Designing a nanobody against a DUF302 domain-containing protein

The nanobody covers a surface made of helix, neighbouring strands and connecting loops on a DUF302 domain-containing protein from the PVC group. All structures and outcomes here come from computation, not from measured binding.

Target sequence: MLYVRESSNSFGQVCKKLHEAAAENKFGVLGVHDLKDKMQSKGVAFDHECRVFDVCNPGKAKTVLESDMSVSTALPCRISVYEEYGTVKVATLKPTDVLALFQRPDLEPVAREVEDAMVRMIDAACNA

Starting nanobody: QVQLQESGGGLVQSGGSLRLSCAASRNISDFHDMGWYRQAPGNQRELVASIFGNGGKLYVDSVKGRFTISRDIAENTVYLQMNSLNPEDTAVYYCKGGLMGKVEAENYWGKGTQVTVSS

This is the structural model for those sequences.
Amino acid sequence: MLYVRESSNSFGQVCKKLHEAAAENKFGVLGVHDLKDKMQSKGVAFDHECRVFDVCNPGKAKTVLESDMSVSTALPCRISVYEEYGTVKVATLKPTDVLALFQRPDLEPVAREVEDAMVRMIDAACNA
Amino acid sequence: QVQLQESGGGLVQSGGSLRLSCAASRNISDFHDMGWYRQAPGNQRELVASIFGNGGKLYVDSVKGRFTISRDIAENTVYLQMNSLNPEDTAVYYCKGGLMGKVEAENYWGKGTQVTVSS
Repeated sequence: MLYVRESSNSFGQVCKKLHEAAAENKFGVLGVHDLKDKMQSKGVAFDHECRVFDVCNPGKAKTVLESDMSVSTALPCRISVYEEYGTVKVATLKPTDVLALFQRPDLEPVAREVEDAMVRMIDAACNA
Repeated sequence: QVQLQESGGGLVQSGGSLRLSCAASRNISDFHDMGWYRQAPGNQRELVASIFGNGGKLYVDSVKGRFTISRDIAENTVYLQMNSLNPEDTAVYYCKGGLMGKVEAENYWGKGTQVTVSS
């Protein structure tokens, strides 16, 4: 279900590299959600770094949505960067597994293309 | 079609401040992100800060707490407030804007503005 990598890079460096890698793979970063900051600003105690990146390739998104608009419930793709037990991790739900929930096997090839790009982005962010 | 123009660079002493501006030829709310990159001689261009359509911000570790990215939609401009400058901040600073093209995300760059921090 998940693709997960650990990194020895700092949390900040992983986030920087992920943003740069998205651009190199022709994905736009539509938003970044700093969940630690957001919870703390509301008075909710939470001390773990967690930053969620919304990423999108417009051509792939168009292809999927023209076939089945209900897939919008799973878009944009999300990549989470977080600290867990003293390590920095980067994770995503595999697009091929997510799309399988919609019972659209005809969309598997486009989901695989997106997944391959997301794996490249995550690997680039996590590698030294 | 897309033009980004930086301004506000110059020479400043260590500990000083500068404010960079990036004026866009189109509505900055159209960009899914805008940001600042810098390049020192002999180095690769690197991210400094980004601001996203949802208002989220990203700073690299070396500038966090010293630099602030912001935007003014009415003035169609993105700013970088740089405080507590040190000689290691010396670089050409570039504005970058990200748009969703028809097929893929597209990135546009300004021409750059020089920032020089003397000791």

Numbering runs sequentially along each chain, not by an antibody scheme. Each step edits the incumbent, the best nanobody so far, and is judged against it.

Step 1 changes serine 50 to tyrosine in CDR2 and glycine 101 to valine in CDR3. The originals graze target His19 and Pro58, respectively. Is this variant a weaker or stronger partner?

Prediction: Much weaker, it appears. No reliable binding pose emerges, and the two edits' effects cannot be separated here.

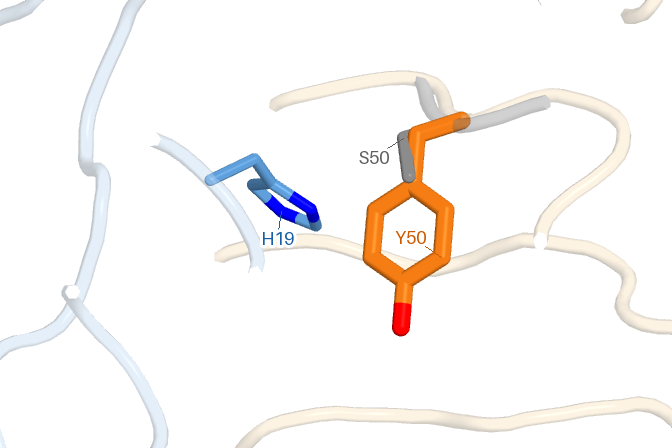
Serine 50 to tyrosine beside target His19, with the old side chain gray, the new one orange and target residues blue. Only one of the repeated predictions is pictured each time, with dashes for its possible hydrogen bonds; the text counts only contacts that most of the models share.

Step 2 changes serine 50 to tyrosine alone, again beside target His19. Statement: this would impair recognition. True?

Prediction: True, recognition would be severely impaired. Tyr50 rests against His19, but binder Leu58 loses target Cys15 and binder Asp61 loses its hydrogen bond to target Ser10. The ring probably needs more room than exists.

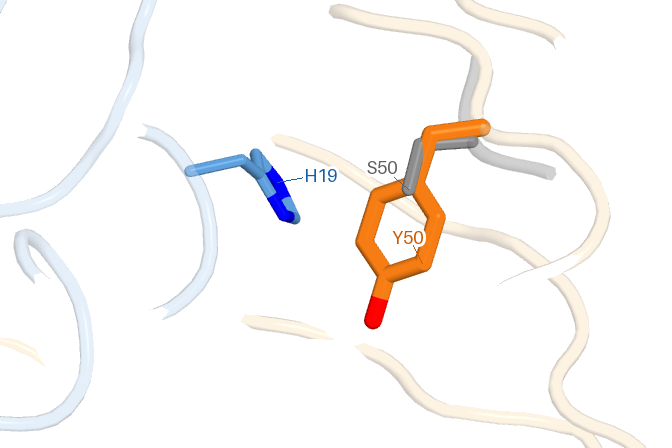
Serine 50 to tyrosine beside target His19.

Step 3 changes serine 50 to asparagine and leucine 58 to valine. Leu58, in CDR2, lies against target Cys15, His19 and Arg51. Can I order this pair without worrying about losing binding?

Prediction: No, binding likely drops. Asn50 presses on His19, Val58 contacts target Val32 instead, and binder Asp33 loses its hydrogen bond to His19. Crowding at 50 or shorter reach at 58 could be responsible.

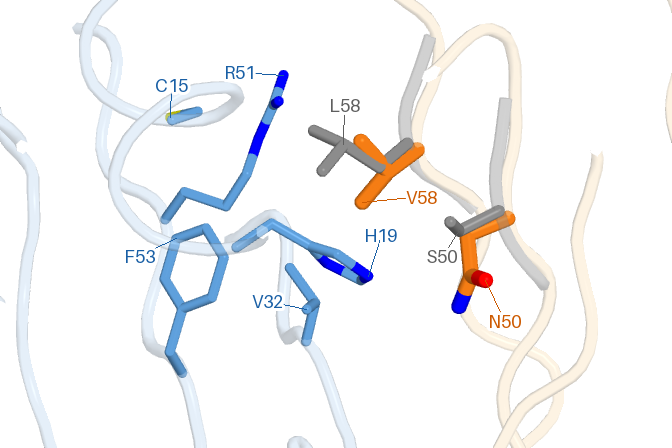
Leucine 58 to valine and serine 50 to asparagine near target Cys15, His19 and Val32.

Step 4 changes aspartate 33 to glutamate in CDR1 and asparagine 107 to serine in CDR3. Asp33 hydrogen-bonds to target His19; Asn107 brushes target Ala23. Is the variant weaker or stronger?

Prediction: Stronger, it appears, and both edits carry forward. Glu33 keeps the bond and also leans on His19, perhaps thanks to its extra methylene; Ser107 has no lasting contact. Framework Glu46 gains a salt bridge to target Lys16, although binder Leu47 loses that lysine and Leu58 loses target Cys15.

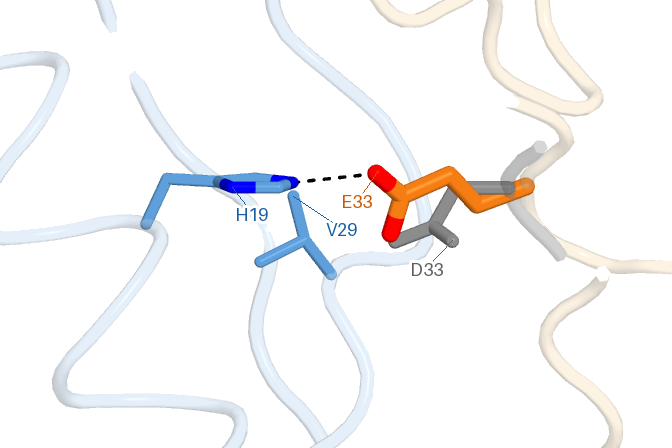
Aspartate 33 to glutamate near target His19 and Val29.

Step 5 changes glycine 53 to phenylalanine in CDR2 and glutamate 104 to aspartate in CDR3. Gly53 skims target Leu30; Glu104 rests on target Lys26. Statement: these edits would impair recognition. True?

Prediction: True, and severely, with no dependable pose. A ring replacing glycine may distort the loop, though the shorter acid could also matter.

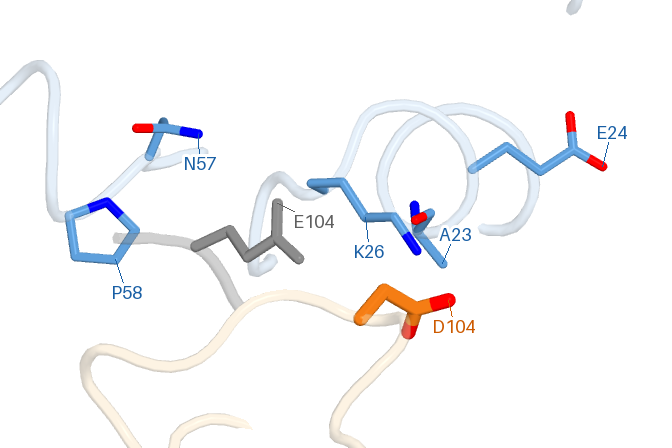
Glutamate 104 to aspartate near target Lys26 and Pro58, overlaid on the earlier pose.

Step 6 changes serine 50 to lysine and glycine 56 to leucine, CDR2 positions lightly touching target His19 and Val32, respectively. Can I order these without losing binding?

Prediction: No, binding likely drops sharply. The nanobody cannot be placed with confidence; either long side chain may exceed the available space.

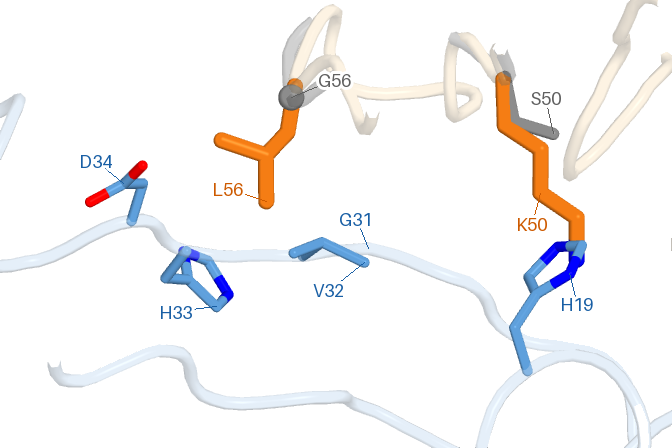
Glycine 56 to leucine and serine 50 to lysine near target His19 and Val32, overlaid on the earlier pose.

Step 7 combines serine 50 to lysine with leucine 58 to methionine. Both originals adjoin target His19. Does this make a weaker or stronger partner?

Prediction: Far weaker, it appears, again without a trustworthy pose. Lys50 is shared with the previous variant, suggesting that its length or charge fits poorly.

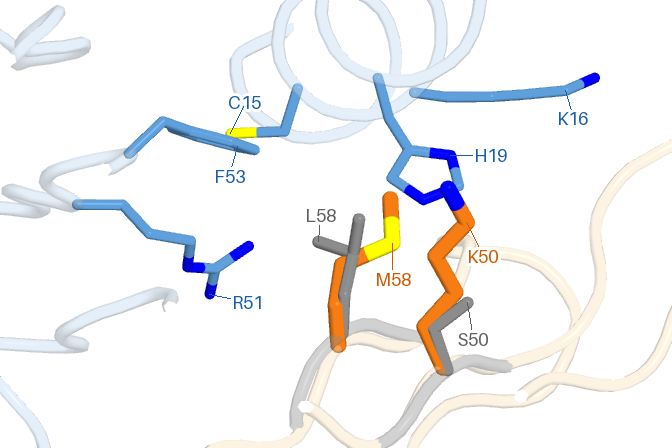
Leucine 58 to methionine and serine 50 to lysine near target Cys15 and His19, overlaid on the earlier pose.

Step 8 changes glutamate 33 to proline, serine 50 to tyrosine and lysine 57 to isoleucine. Glu33 bonds to target His19, Ser50 grazes it, and CDR2's Lys57 brushes target Val32. Statement: recognition would suffer. True?

Prediction: True, it would suffer greatly. No convincing pose forms. Tyr50 is already unfavorable alone, and proline cannot supply glutamate's side-chain hydrogen bond.

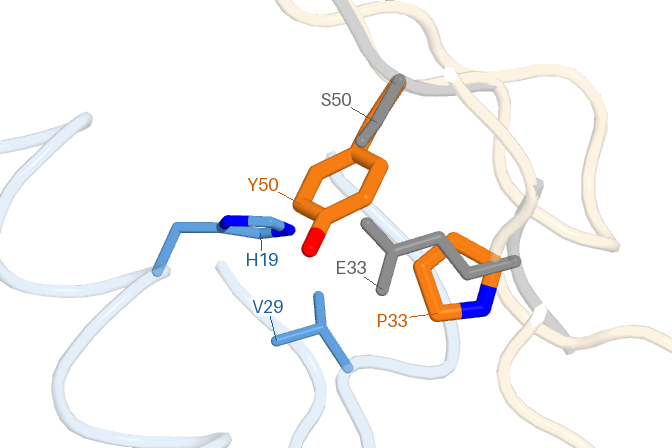
Glutamate 33 to proline and serine 50 to tyrosine near target His19 and Val29, overlaid on the earlier pose.

Step 9 changes methionine 100 to leucine and glutamate 104 to glycine in CDR3. Met100 covers target Gly28, Leu30, Cys56 and Pro58; Glu104 meets target Lys26. Can I order this without losing binding?

Prediction: Yes, binding should hold about steady, though the incumbent stays. Leu100 retains Leu30 and Pro58, which may be enough hydrophobic contact, while Gly104 only skims the surface. Binder Val103 trades its backbone bond with target Gly59 for one to Asn57.

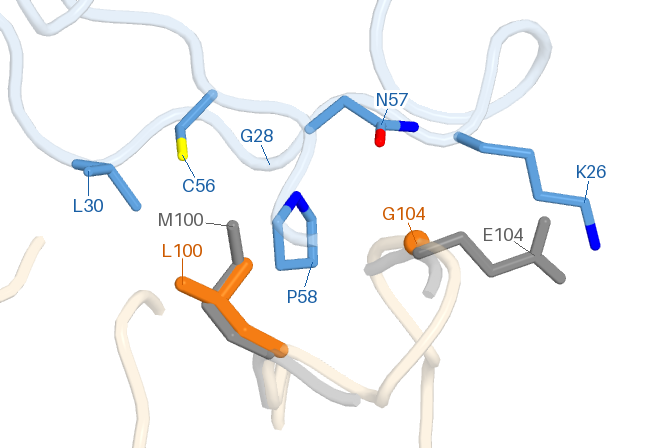
Methionine 100 to leucine and glutamate 104 to glycine near target Lys26, Leu30 and Pro58.

Step 10 changes leucine 58 to valine and alanine 105 to isoleucine. Leu58 contacts target His19; Ala105, in CDR3, rests on target Phe27 and shares a backbone hydrogen bond with target Lys26. Is the variant weaker or stronger?

Prediction: Much weaker, it appears. Val58 shifts to target Val32. Ile105 contacts target Ala23, Phe27 and Gly28 but loses the backbone bond, and binder Glu46 loses its salt bridge. The added packing seemingly cannot repay those losses.

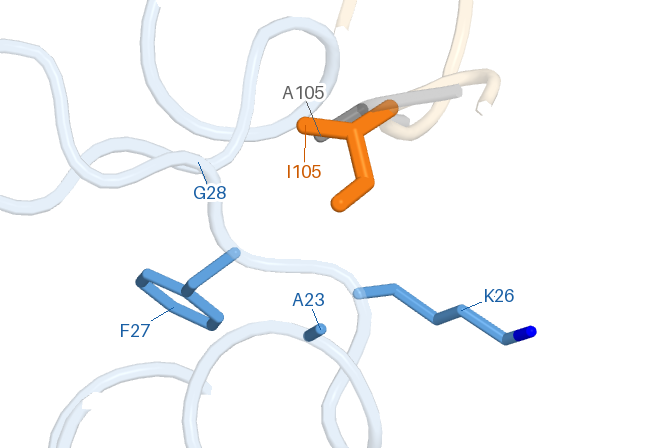
Alanine 105 to isoleucine near target Ala23, Lys26, Phe27 and Gly28.

Step 11 changes phenylalanine 52 to tyrosine, glutamate 104 to valine and alanine 105 to leucine. Phe52, in CDR2, spans target His19, Val29, Gly31 and Val32; the others engage target Lys26. Statement: this would impair recognition. True?

Prediction: True, recognition would be impaired. Tyr52 and framework Tyr37 gain hydrogen bonds to His19, but binder Glu33 loses its own. Val104 leaves Lys26, and Leu105 adds packing but forfeits the backbone bond. The CDR3 edits may mask a useful tyrosine.

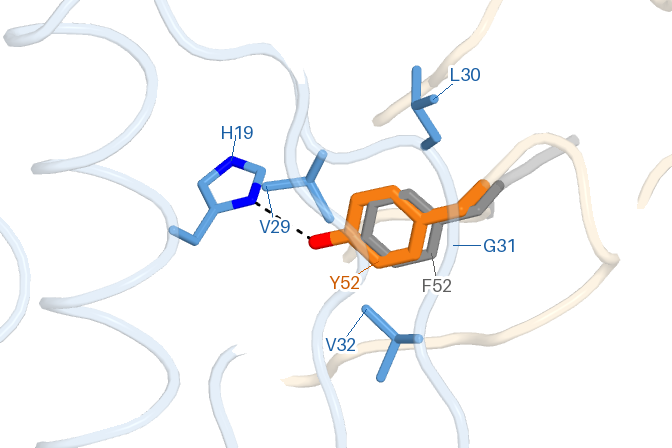
Phenylalanine 52 to tyrosine near target His19 and Val29 through Val32.

Step 12 changes serine 50 to alanine, phenylalanine 52 to tyrosine and lysine 102 to glutamate. Ser50 and Phe52 border target His19; CDR3's Lys102 grazes target Pro58 and Gly59. Can I order these without losing binding?

Prediction: Yes, binding should improve, and all three carry forward. Tyr52 keeps the ring's contacts and, along with binder Tyr37, hydrogen-bonds to His19. Framework Leu47 regains target Lys16 and a backbone bond to target Glu20. Ala50 and Glu102 make only faint contact, so the new bonds are a plausible, unisolated cause.

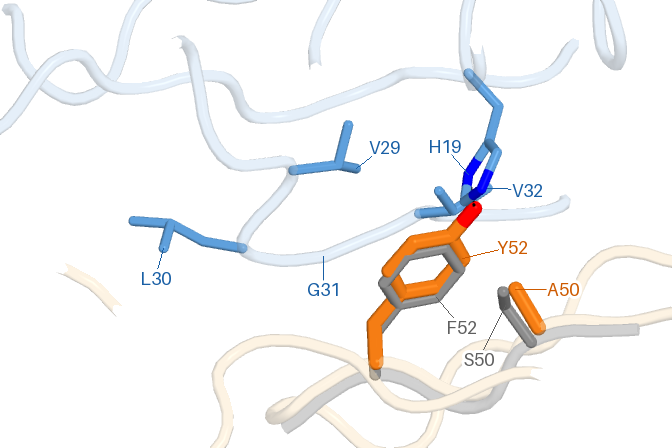
Phenylalanine 52 to tyrosine and serine 50 to alanine near target His19 and Val29 through Val32.

Step 13 changes glutamate 102 to leucine, at the fringe of target Pro58 and Gly59. Is this a weaker or stronger partner?

Prediction: Apparently neither, so Glu102 stays. Leucine makes the same glancing contacts, suggesting that negative charge here matters little.

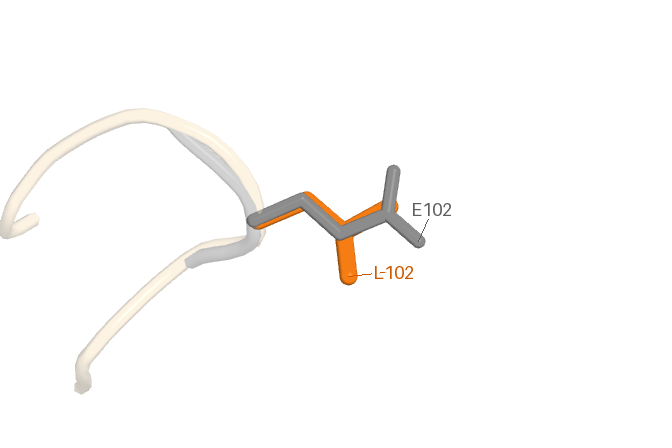
Glutamate 102 to leucine, with no target residue near enough to draw.

Step 14 changes tyrosine 52 to glycine, asparagine 54 to phenylalanine and valine 103 to leucine. Tyr52 bridges target His19 and the adjacent strand, CDR2's Asn54 contacts target Gly31, and Val103 bonds to target Gly59 through the backbone. Statement: recognition would be impaired. True?

Prediction: True, heavily so, and no credible pose remains. Removing the central ring is the likeliest cause, though the other edits may contribute.

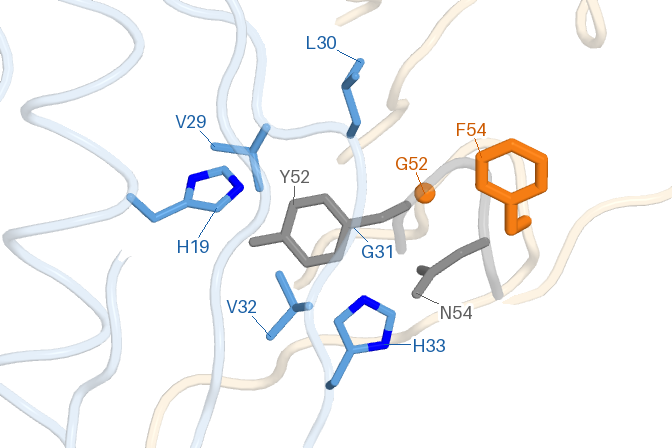
Tyrosine 52 to glycine and asparagine 54 to phenylalanine near target His19 and Val29 through His33.

Step 15 changes glycine 56 to serine, where the glycine just reaches target Val32. Can I order it without losing binding?

Prediction: Yes, binding should improve, and Ser56 joins the incumbent. It hydrogen-bonds to the Val32 backbone, suggesting that a small hydroxyl suits this strand. Binder Glu46, Tyr52 and Leu58 gain packing against target Lys16, Leu30 and Phe53, respectively, while binder Asn54 and Asp61 lose contacts.

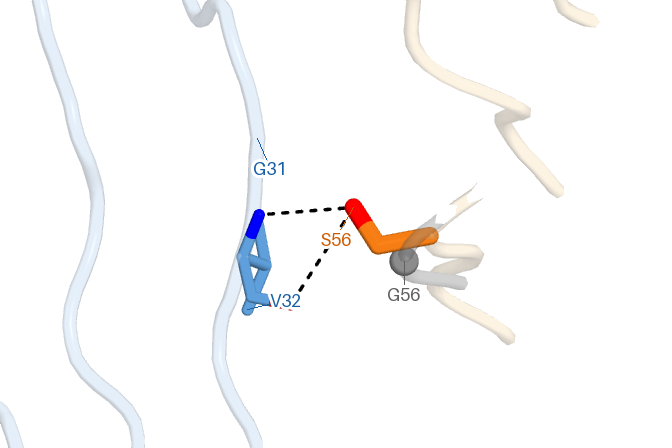
Glycine 56 to serine near target Gly31 and Val32.

Step 16 changes tyrosine 52 to phenylalanine, asparagine 54 to serine and glycine 101 to arginine. Tyr52 bonds to target His19, Asn54 skims target Leu30, Gly31 and His33, and Gly101 grazes target Pro58. Is the variant weaker or stronger?

Prediction: Far weaker, it appears. Phe52 keeps the packing, Ser54 bonds to the Leu30 backbone and Arg101 stays peripheral. However, binder residues 52 and 37 lose their His19 bonds, and framework packing on target Lys16 thins. This points to the tyrosine hydroxyl without isolating it.

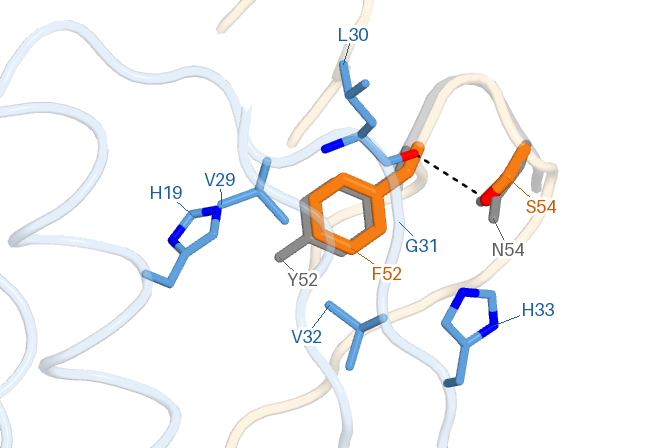
Tyrosine 52 to phenylalanine and asparagine 54 to serine near target His19 and Val29 through His33.

Step 17 changes leucine 58 to phenylalanine and lysine 96 to serine. Leu58 nestles among target Cys15, His19, Arg51 and Phe53; CDR3's Lys96 brushes target Ala23. Statement: this would impair recognition. True?

Prediction: True, by a wide margin. Phe58 contacts only target Cys15 and Lys16, Ser96 has no stable partner, and binder Tyr37 loses its His19 bond. The rigid ring may fit poorly, although losing Lys96 could also count.

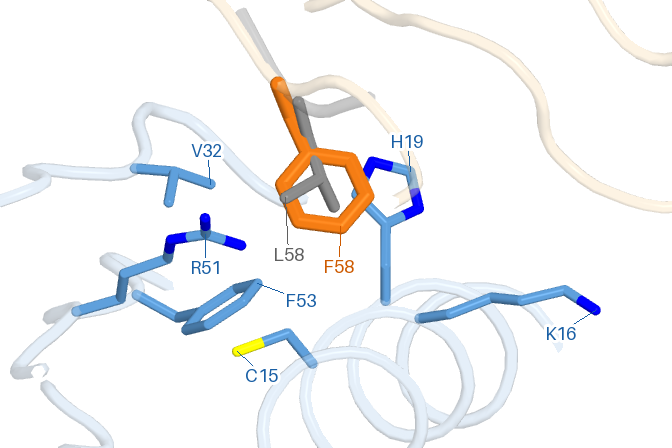
Leucine 58 to phenylalanine near target Cys15, Lys16, His19, Arg51 and Phe53.

Step 18 changes asparagine 54 to tyrosine, glutamate 102 to serine and alanine 105 to phenylalanine. Asn54 grazes the target strand, Glu102 skims target Pro58 and Gly59, and Ala105 engages target Lys26 and Phe27. Can I order these without losing binding?

Prediction: No, binding likely drops. Tyr54 finds no lasting contact, and Ser102 only brushes Gly59. Phe105 keeps the backbone bond and reaches target Gly28, which binder His32 loses. The contacts do not clearly explain the decline.

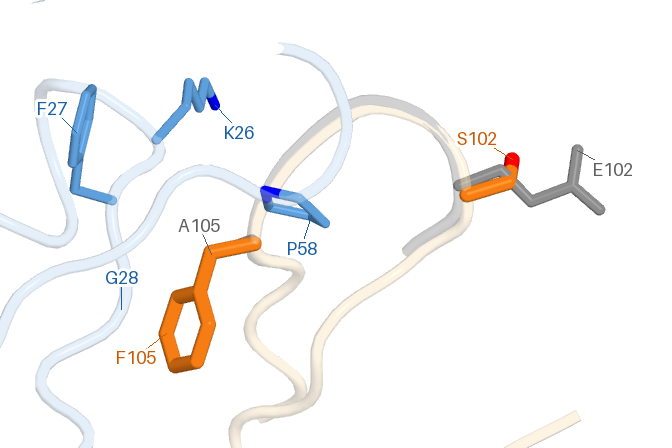
Alanine 105 to phenylalanine and glutamate 102 to serine near target Lys26, Phe27, Gly28 and Pro58.

The best design overall is the step 15 incumbent, predicted to be far better than the start, with a confidently modelled interface. It carries Glu33, Ala50, Tyr52, Ser56, Glu102 and Ser107.

Final nanobody: QVQLQESGGGLVQSGGSLRLSCAASRNISDFHEMGWYRQAPGNQRELVAAIYGNGSKLYVDSVKGRFTISRDIAENTVYLQMNSLNPEDTAVYYCKGGLMGEVEAESYWGKGTQVTVSS

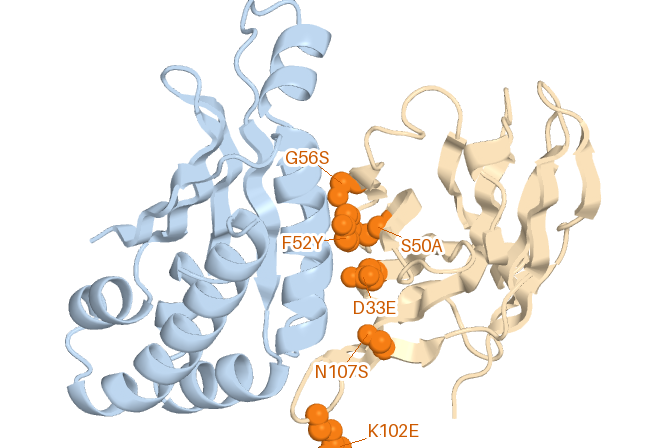
The final complex, with the target pale blue, the binder pale orange and side chains that differ from the start as orange spheres.

The predictions favor surrounding target His19 with hydrogen-bond partners: binder Glu33, Tyr37 and Tyr52, whose ring also covers the neighbouring strand. They favor a small residue at binder position 50, serine at 56 to meet the target backbone, and leucine at 58. Framework Glu46 and Leu47 hold the target helix at Lys16 and Glu20. In CDR3, they favor methionine or leucine at 100 and alanine at 105, with its backbone bond to target Lys26, while 102 accepts glutamate or leucine.

The clearest thing to avoid is bulk at binder position 50. Variants that remove the ring or hydroxyl of Tyr52, replace Leu58 or enlarge Ala105 are also predicted to bind less well, although those edits always come with others.